The target was large ribosomal subunit protein eL31 from Thermoprotei.

Target sequence: MPKEKKEMVYVIPLKRVYWGRRTNRAARAVKLVRQFVARHFGVEPEKVWISNEVNEYIWQFSIEKPPRRVKVYVVKDEEAGLVRVYLARKQD

Starting antibody Fv: VH: EVQLVQSGAEVKKPGASVKVSCKASGYTFLKYHIHWVRQAPGQGLEWIGGILPLLDQAIYRRKFQGRVTMTADTSTSTVYMELSSLRSEDTAVYYCAREKSGYFDYWGQGTLVTVSS VL: DVQVTQSPSSLSASVGDRVTITCRSSQSIDPGFSISGLSWYLHKPGKAPQLLIYEASNRASGVPDRFSGSGSGTDFTLTISSLQPEDFATYYCMQIYLSYATFGQGTKVEIK

Predicted starting complex, target first:
Amino acid sequence: MPKEKKEMVYVIPLKRVYWGRRTNRAARAVKLVRQFVARHFGVEPEKVWISNEVNEYIWQFSIEKPPRRVKVYVVKDEEAGLVRVYLARKQD
Amino acid sequence: EVQLVQSGAEVKKPGASVKVSCKASGYTFLKYHIHWVRQAPGQGLEWIGGILPLLDQAIYRRKFQGRVTMTADTSTSTVYMELSSLRSEDTAVYYCAREKSGYFDYWGQGTLVTVSS
Amino acid sequence: DVQVTQSPSSLSASVGDRVTITCRSSQSIDPGFSISGLSWYLHKPGKAPQLLIYEASNRASGVPDRFSGSGSGTDFTLTISSLQPEDFATYYCMQIYLSYATFGQGTKVEIK
Repeated sequence: MPKEKKEMVYVIPLKRVYWGRRTNRAARAVKLVRQFVARHFGVEPEKVWISNEVNEYIWQFSIEKPPRRVKVYVVKDEEAGLVRVYLARKQD
Repeated sequence: EVQLVQSGAEVKKPGASVKVSCKASGYTFLKYHIHWVRQAPGQGLEWIGGILPLLDQAIYRRKFQGRVTMTADTSTSTVYMELSSLRSEDTAVYYCAREKSGYFDYWGQGTLVTVSS
Repeated sequence: DVQVTQSPSSLSASVGDRVTITCRSSQSIDPGFSISGLSWYLHKPGKAPQLLIYEASNRASGVPDRFSGSGSGTDFTLTISSLQPEDFATYYCMQIYLSYATFGQGTKVEIK
């Protein structure tokens, strides 16, 4: 059985949102982050909570121009039953 | 020109529910969390919870868990806060506020909710 | 849970006085991810709270130069260098940590 994760750092590629419609790229990028973390922590996407800092980072230029990647810090909140996603201090 | 415009004052009986609206304009609604903060008479500011409209993602202060629900309607750029099982100590002015990376930069005008028998 | 303690609870001052308000957080907030510093708000009866300082030391747009913030870690200070008639209000510090917001209990600044 896989060992349960408590906290992790990921660099999540977002470039595939550029393969679809331009008008909702930033929204799709945030959802991609949620799906990525859900997959890697083995939880339902509804259990993945995205911090405001991550959302703002992805939307920072426009709805059509999300960054090509985002570095996140992910922490399991056992009491709330959630996996929380924060923006890492340095993005590189 | 960022504006948060709240619904009008409410008078309720104990045990009832109240639903306060907060209509956002002048910015990209899906980009920011909206929070709710109240001030009871003679008291300080008290955070209730917040919601990210994009994901319909809400978090509540533990004190309010089970009595508060926050929802968003992206088609009207409006956030709602519903507080149930009202008590007299819930009498307060309720504010919505936009969070920008850990601080509240714009606030609604406030909604007075009075709970009296 | 983060606790935010604000001091003093109230003070009396005259126009032109230098006023200092302190805020202490129970949580030092640098575990390797991006975290906002402490913010300060002004609140007058019948009006919405107004952001004064964000990220400990940055003045919000339209806030006069007499307002300044400082501090880091757990200890933070709001200074009003020369109090004006419109500055008599209640001041709050606030911190968001792990998505939970916590306000200090407030400092009422009254005219002497």

All structures and binding outcomes described here were predicted by computation, not measured.

The first variant carried L:L98A, and its predicted affinity was about the same as that of the starting design. (H: and L: mark the antibody's heavy and light chains, target residues have no prefix, and each chain is numbered sequentially.) In CDR-L3, the leucine had rested against Y86, whereas alanine only grazed R84 and Y86. That side-chain packing therefore seemed to contribute little, and the starting design remained the running best.

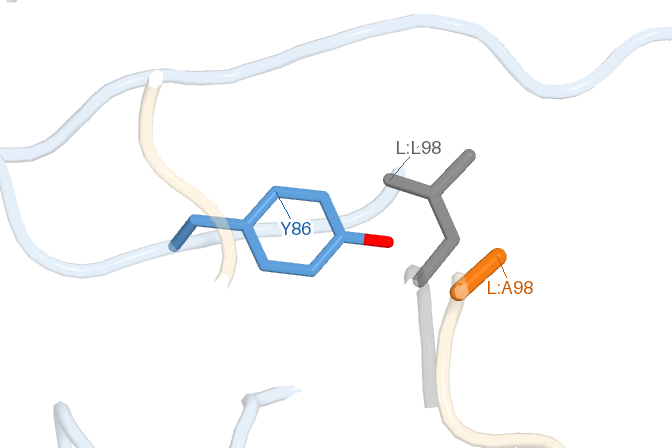
L:L98A beside target Y86, with the old side chain in gray, the new one in orange and the target residue in blue. The close-ups each come from a single predicted structure, whose polar contacts are dashed; only those that persist from model to model count as bonds in the text.

H:Q57P, in CDR-H2, lowered predicted affinity. The glutamine had lain against W49 and I50 and hydrogen-bonded to the I50 backbone in a target strand. With proline, the complex could not be modelled with confidence. Proline has no side-chain amide and restricts the backbone, and either property may have been responsible.

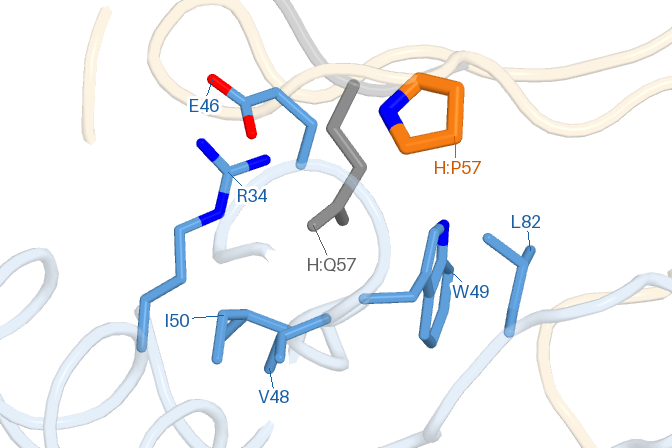
H:Q57P laid onto the earlier design's pose, with target R34, E46, V48, W49, I50 and L82.

The CDR-H3 mutation H:S101Y was predicted to destabilize the complex severely. Serine had hydrogen-bonded to the helical residue E56 through both its backbone and its side chain. The tyrosine variant gave no reliable binding geometry, so its contacts were unknown. A bulky ring probably could not place its hydroxyl where the short serine had.

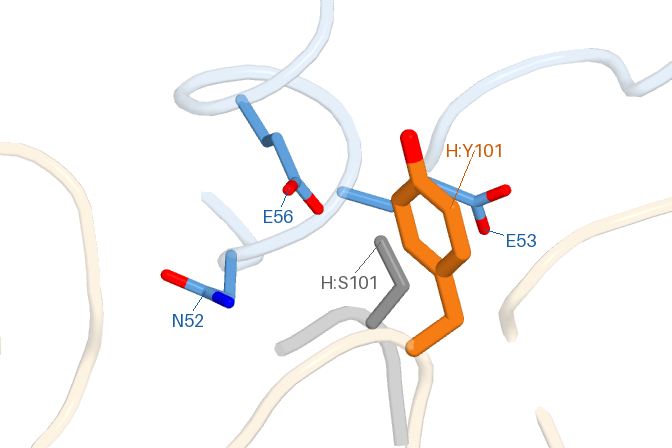
H:S101Y with target N52, E53 and E56.

With L:Y100N, in CDR-L3, predicted affinity hardly moved. The tyrosine had only brushed R84, and asparagine made no persistent contact with the target. There was apparently little to lose here in the starting design, and the mutation was not kept.

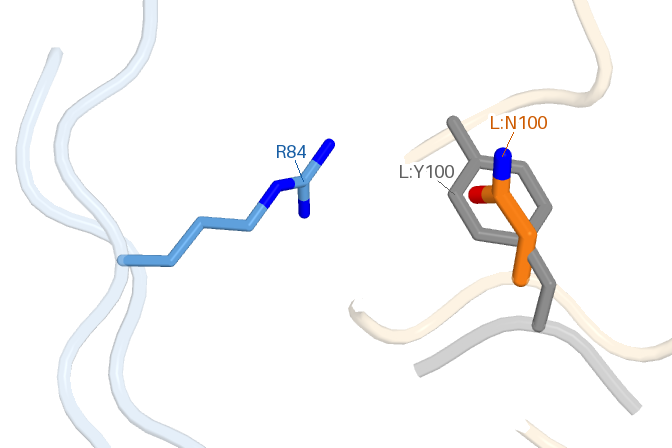
L:Y100N with target R84.

H:L55F, in CDR-H2, outperformed the starting design in silico by a wide margin and became the running best. Leucine had sat against V30, K31 and R34 on a target helix, as well as I50. Phenylalanine kept the helix contacts but not the one with I50, and its broad ring may have better covered the valine and the nonpolar stems of the lysine and arginine.

Nearby contacts shifted too. H:L52 moved from N55 to W49, H:Q57 exchanged its hydrogen bond to the I50 backbone for bonds to the E46 and V48 backbones, and H:H33 lost a hydrogen bond to N52. Part of the gain may have come from this rearrangement.

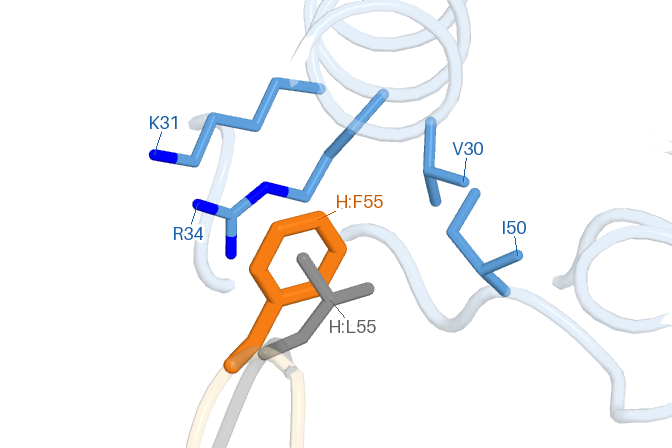
H:L55F with target V30, K31, R34 and I50.

At the same position, H:F55Y was expected to reduce affinity relative to the new running best. Tyrosine still lay against V30 and R34, but a hydrogen bond to the K31 backbone replaced the packing against that residue, and H:L54 lost contact with A27. The added bond apparently did not repay the lost packing, which suggested that this patch preferred a wholly nonpolar ring.

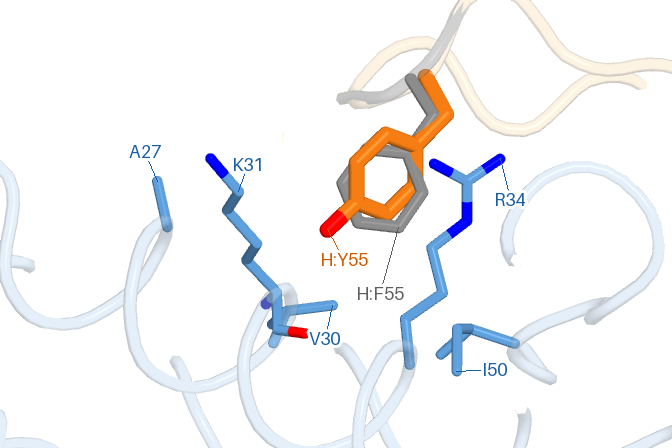
H:F55Y with target A27, V30, K31, R34 and I50.

Predicted affinity was far lower for H:Y32I, in CDR-H1. The tyrosine had leaned on E56, while isoleucine made only glancing contact with N52, N55 and E56. A shorter, branched side chain probably could not reproduce the flat surface that the ring offered this helix.

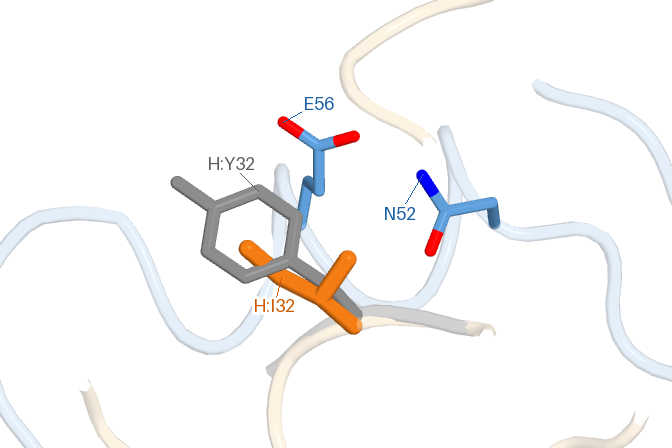
H:Y32I with target N52 and E56.

H:Y103R, in CDR-H3, was expected to enhance affinity and joined H:L55F in the running best. Neither tyrosine nor arginine touched the target consistently, so the contacts did not explain the gain. A longer-range attraction to acidic residues such as E53 and E56 was possible, but remained a guess.

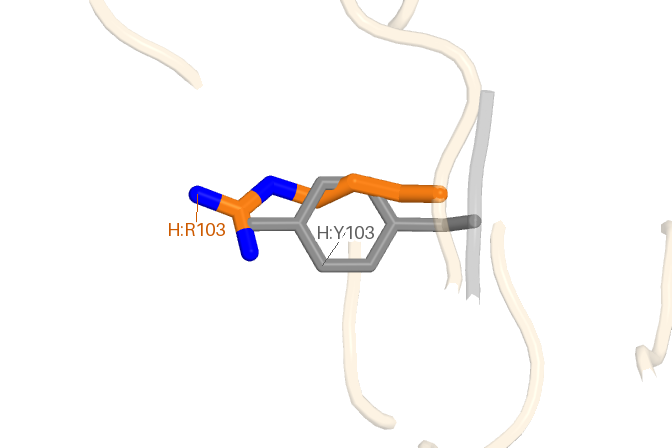
H:Y103R, with no target residue close enough to be drawn.

The variant with L:D30E, in CDR-L1, performed on a par with the running best in silico and was set aside. Aspartate and glutamate each just reached R89 in a target loop. Lengthening the side chain while keeping its charge produced no firmer interaction.

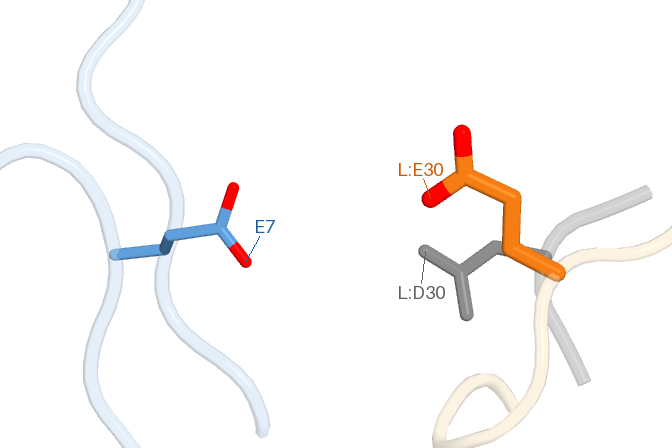
L:D30E with target E7.

The reversion H:F55L underperformed in silico. Leucine again contacted I50 along with V30, K31 and R34, H:L52 returned from W49 to N55, and L:S34 lost its packing against L87. This supported the earlier preference for phenylalanine, now in the presence of H:R103. It also showed that a side chain touching more residues need not give higher predicted affinity.

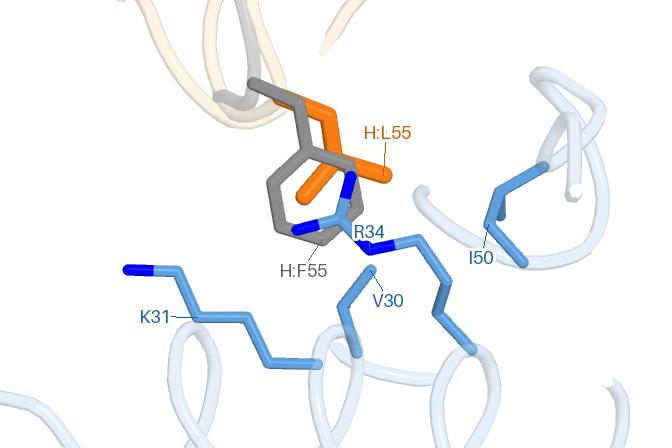
H:F55L with target V30, K31, R34 and I50.

H:K100R, in CDR-H3, left predicted affinity essentially unchanged. Both basic side chains only skimmed N52 and E56. Elsewhere, L:G32 gained a backbone-to-backbone hydrogen bond with R89, while L:S34 stopped packing against L87. These changes may have offset each other, and the lysine stayed.

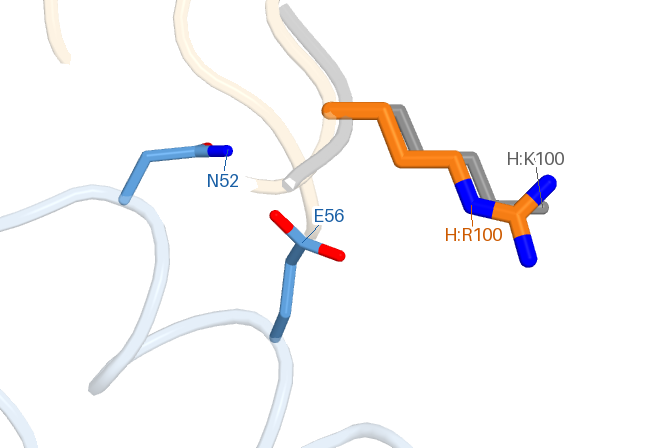
H:K100R with target N52 and E56.

A large drop in predicted affinity followed L:S99L, in CDR-L3. In the running best, serine both touched W49 and hydrogen-bonded to it. Leucine packed against W49 and R84, and L:L98 also reached R84, but the bond to W49 was gone. L:Y100 lost the packing and hydrogen bond it had by then formed with R84, and H:H33 lost a bond to the N52 backbone. The larger, nonpolar side chain seemed to disrupt a polar network that extra packing could not replace.

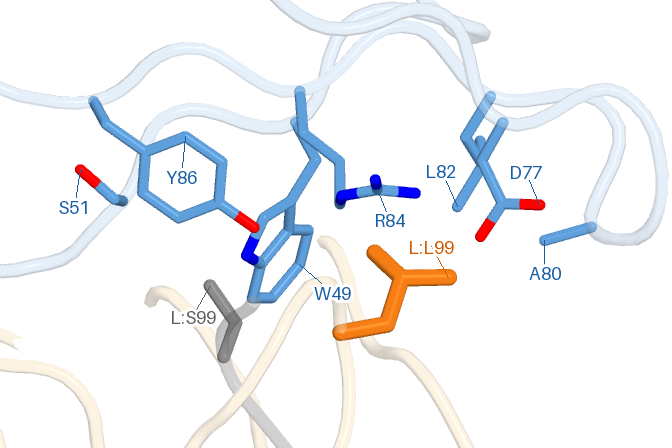
L:S99L with target residues including W49, S51, R84 and Y86.

L:F33Y, in CDR-L1, made no appreciable difference to predicted affinity. Phenylalanine had rested on the strand residues Y73 and V75, and tyrosine kept those contacts while adding Y86. The shared aromatic ring probably supplied what mattered, with the hydroxyl merely tolerated. The running best retained phenylalanine.

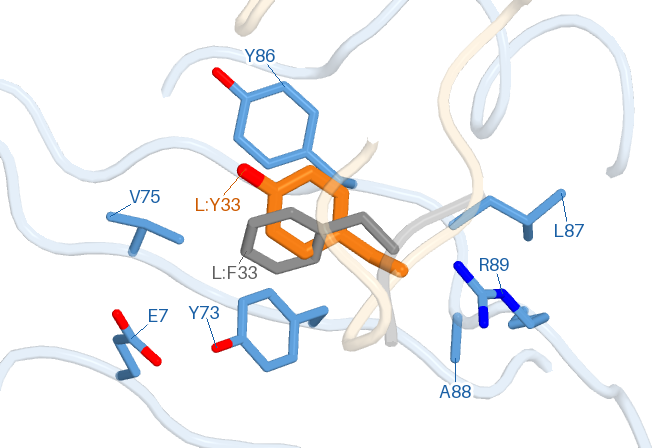
L:F33Y with target residues including Y73, V75 and Y86.

The CDR-H1 mutation H:L30N was neutral in silico and was not carried forward. Like leucine, asparagine lay against W59 and hydrogen-bonded to N55 through its backbone. A main-chain bond does not require a particular side chain, which may explain why a polar residue of similar size served equally well.

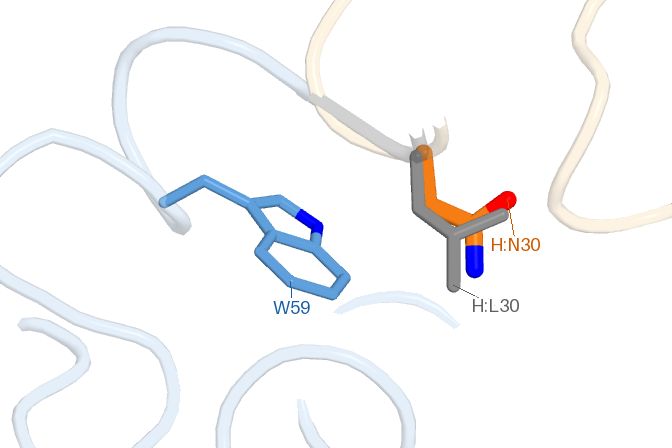
H:L30N with target W59.

L:G32D, in CDR-L1, was predicted to stabilize the complex and was added to the running best. Glycine had made only marginal contact with A88 and R89, whereas aspartate formed a backbone-to-backbone hydrogen bond with R89. Around it, L:D30 gained a backbone hydrogen bond to R89, L:I35 met Y73, and L:S34 shifted its packing from L87 to E53. A negative charge may suit the neighbourhood of an arginine, but no salt bridge appeared, and the contacts pointed more toward a better-seated loop.

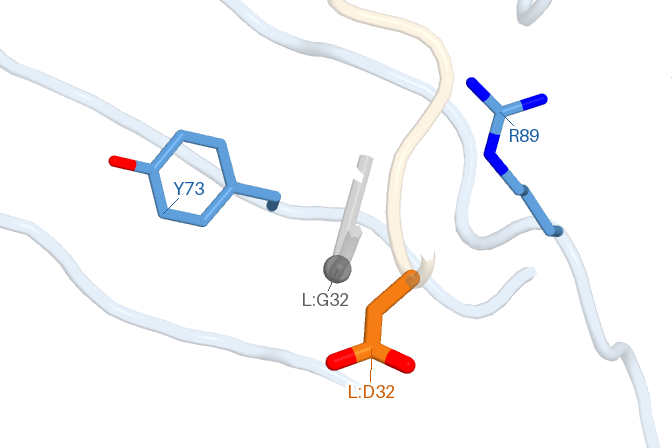
L:G32D with target Y73 and R89.

H:A58W, in CDR-H2, heavily underperformed the running best in silico. Despite its size, tryptophan had no more than the faint contact with W49 that alanine had made. Meanwhile, H:H33 lost its packing against S51 and its bond to the I50 backbone, and gained a bond to N52. H:L52 moved from W49 to N55, and H:Q57 regained its bond to the I50 backbone. The added bulk appeared to push these neighbours partly back toward their starting arrangement, and alanine was kept.

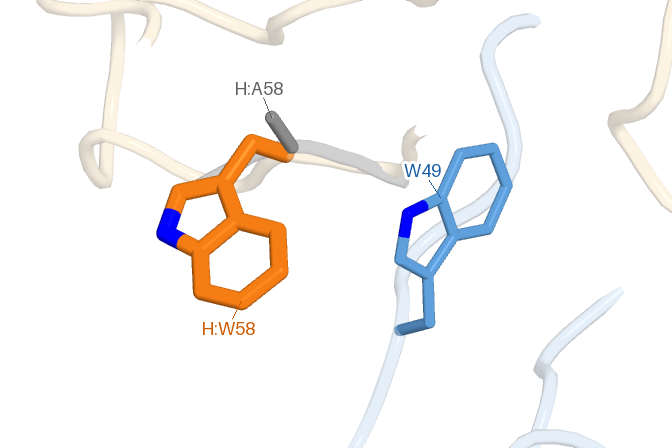
H:A58W with target W49.

The best design overall combined H:L55F, H:Y103R and L:G32D. Its predicted affinity was far higher than that of the starting antibody, and its interface was modelled with confidence.

Final antibody Fv: VH: EVQLVQSGAEVKKPGASVKVSCKASGYTFLKYHIHWVRQAPGQGLEWIGGILPLFDQAIYRRKFQGRVTMTADTSTSTVYMELSSLRSEDTAVYYCAREKSGRFDYWGQGTLVTVSS VL: DVQVTQSPSSLSASVGDRVTITCRSSQSIDPDFSISGLSWYLHKPGKAPQLLIYEASNRASGVPDRFSGSGSGTDFTLTISSLQPEDFATYYCMQIYLSYATFGQGTKVEIK

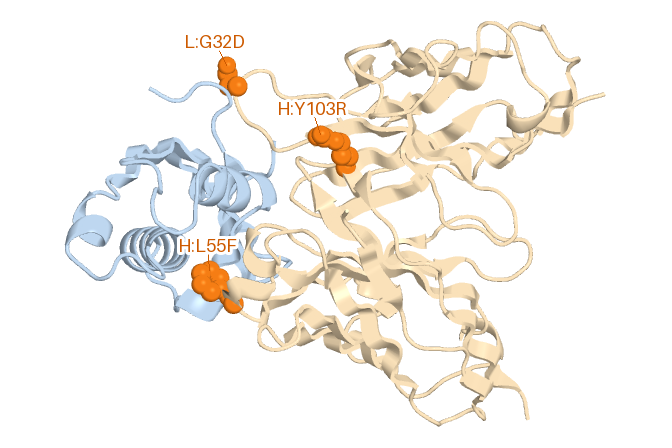
The whole final complex, with the target in pale blue, the binder in pale orange and the side chains that differ from the start as orange spheres.

Taken together, the predictions favored a binder that covered the target helix bearing A27, V30, K31 and R34 with nonpolar side chains, supplied by H:L54 and H:F55. Phenylalanine suited H:55 better than either leucine or tyrosine. At the helix running from N52 to W59, they favored an aromatic ring at H:32 and a small hydrogen-bonding residue at H:101, both engaging E56. Around W49, where H:H33, H:L52 and H:I59 provided packing, they favored glutamine at H:57 to bond with the target backbone and a small polar serine at L:99. Aspartate was preferred over glycine at L:32, next to R89, and arginine over tyrosine at H:103, although the latter had no lasting target contact.

The substitutions tried at H:30, H:100, L:30, L:33, L:98 and L:100 were tolerated without predicted benefit. The changes to avoid, by these predictions, were bulky replacements for the small residues at H:58, H:101 and L:99, proline at H:57, and isoleucine in place of the ring at H:32.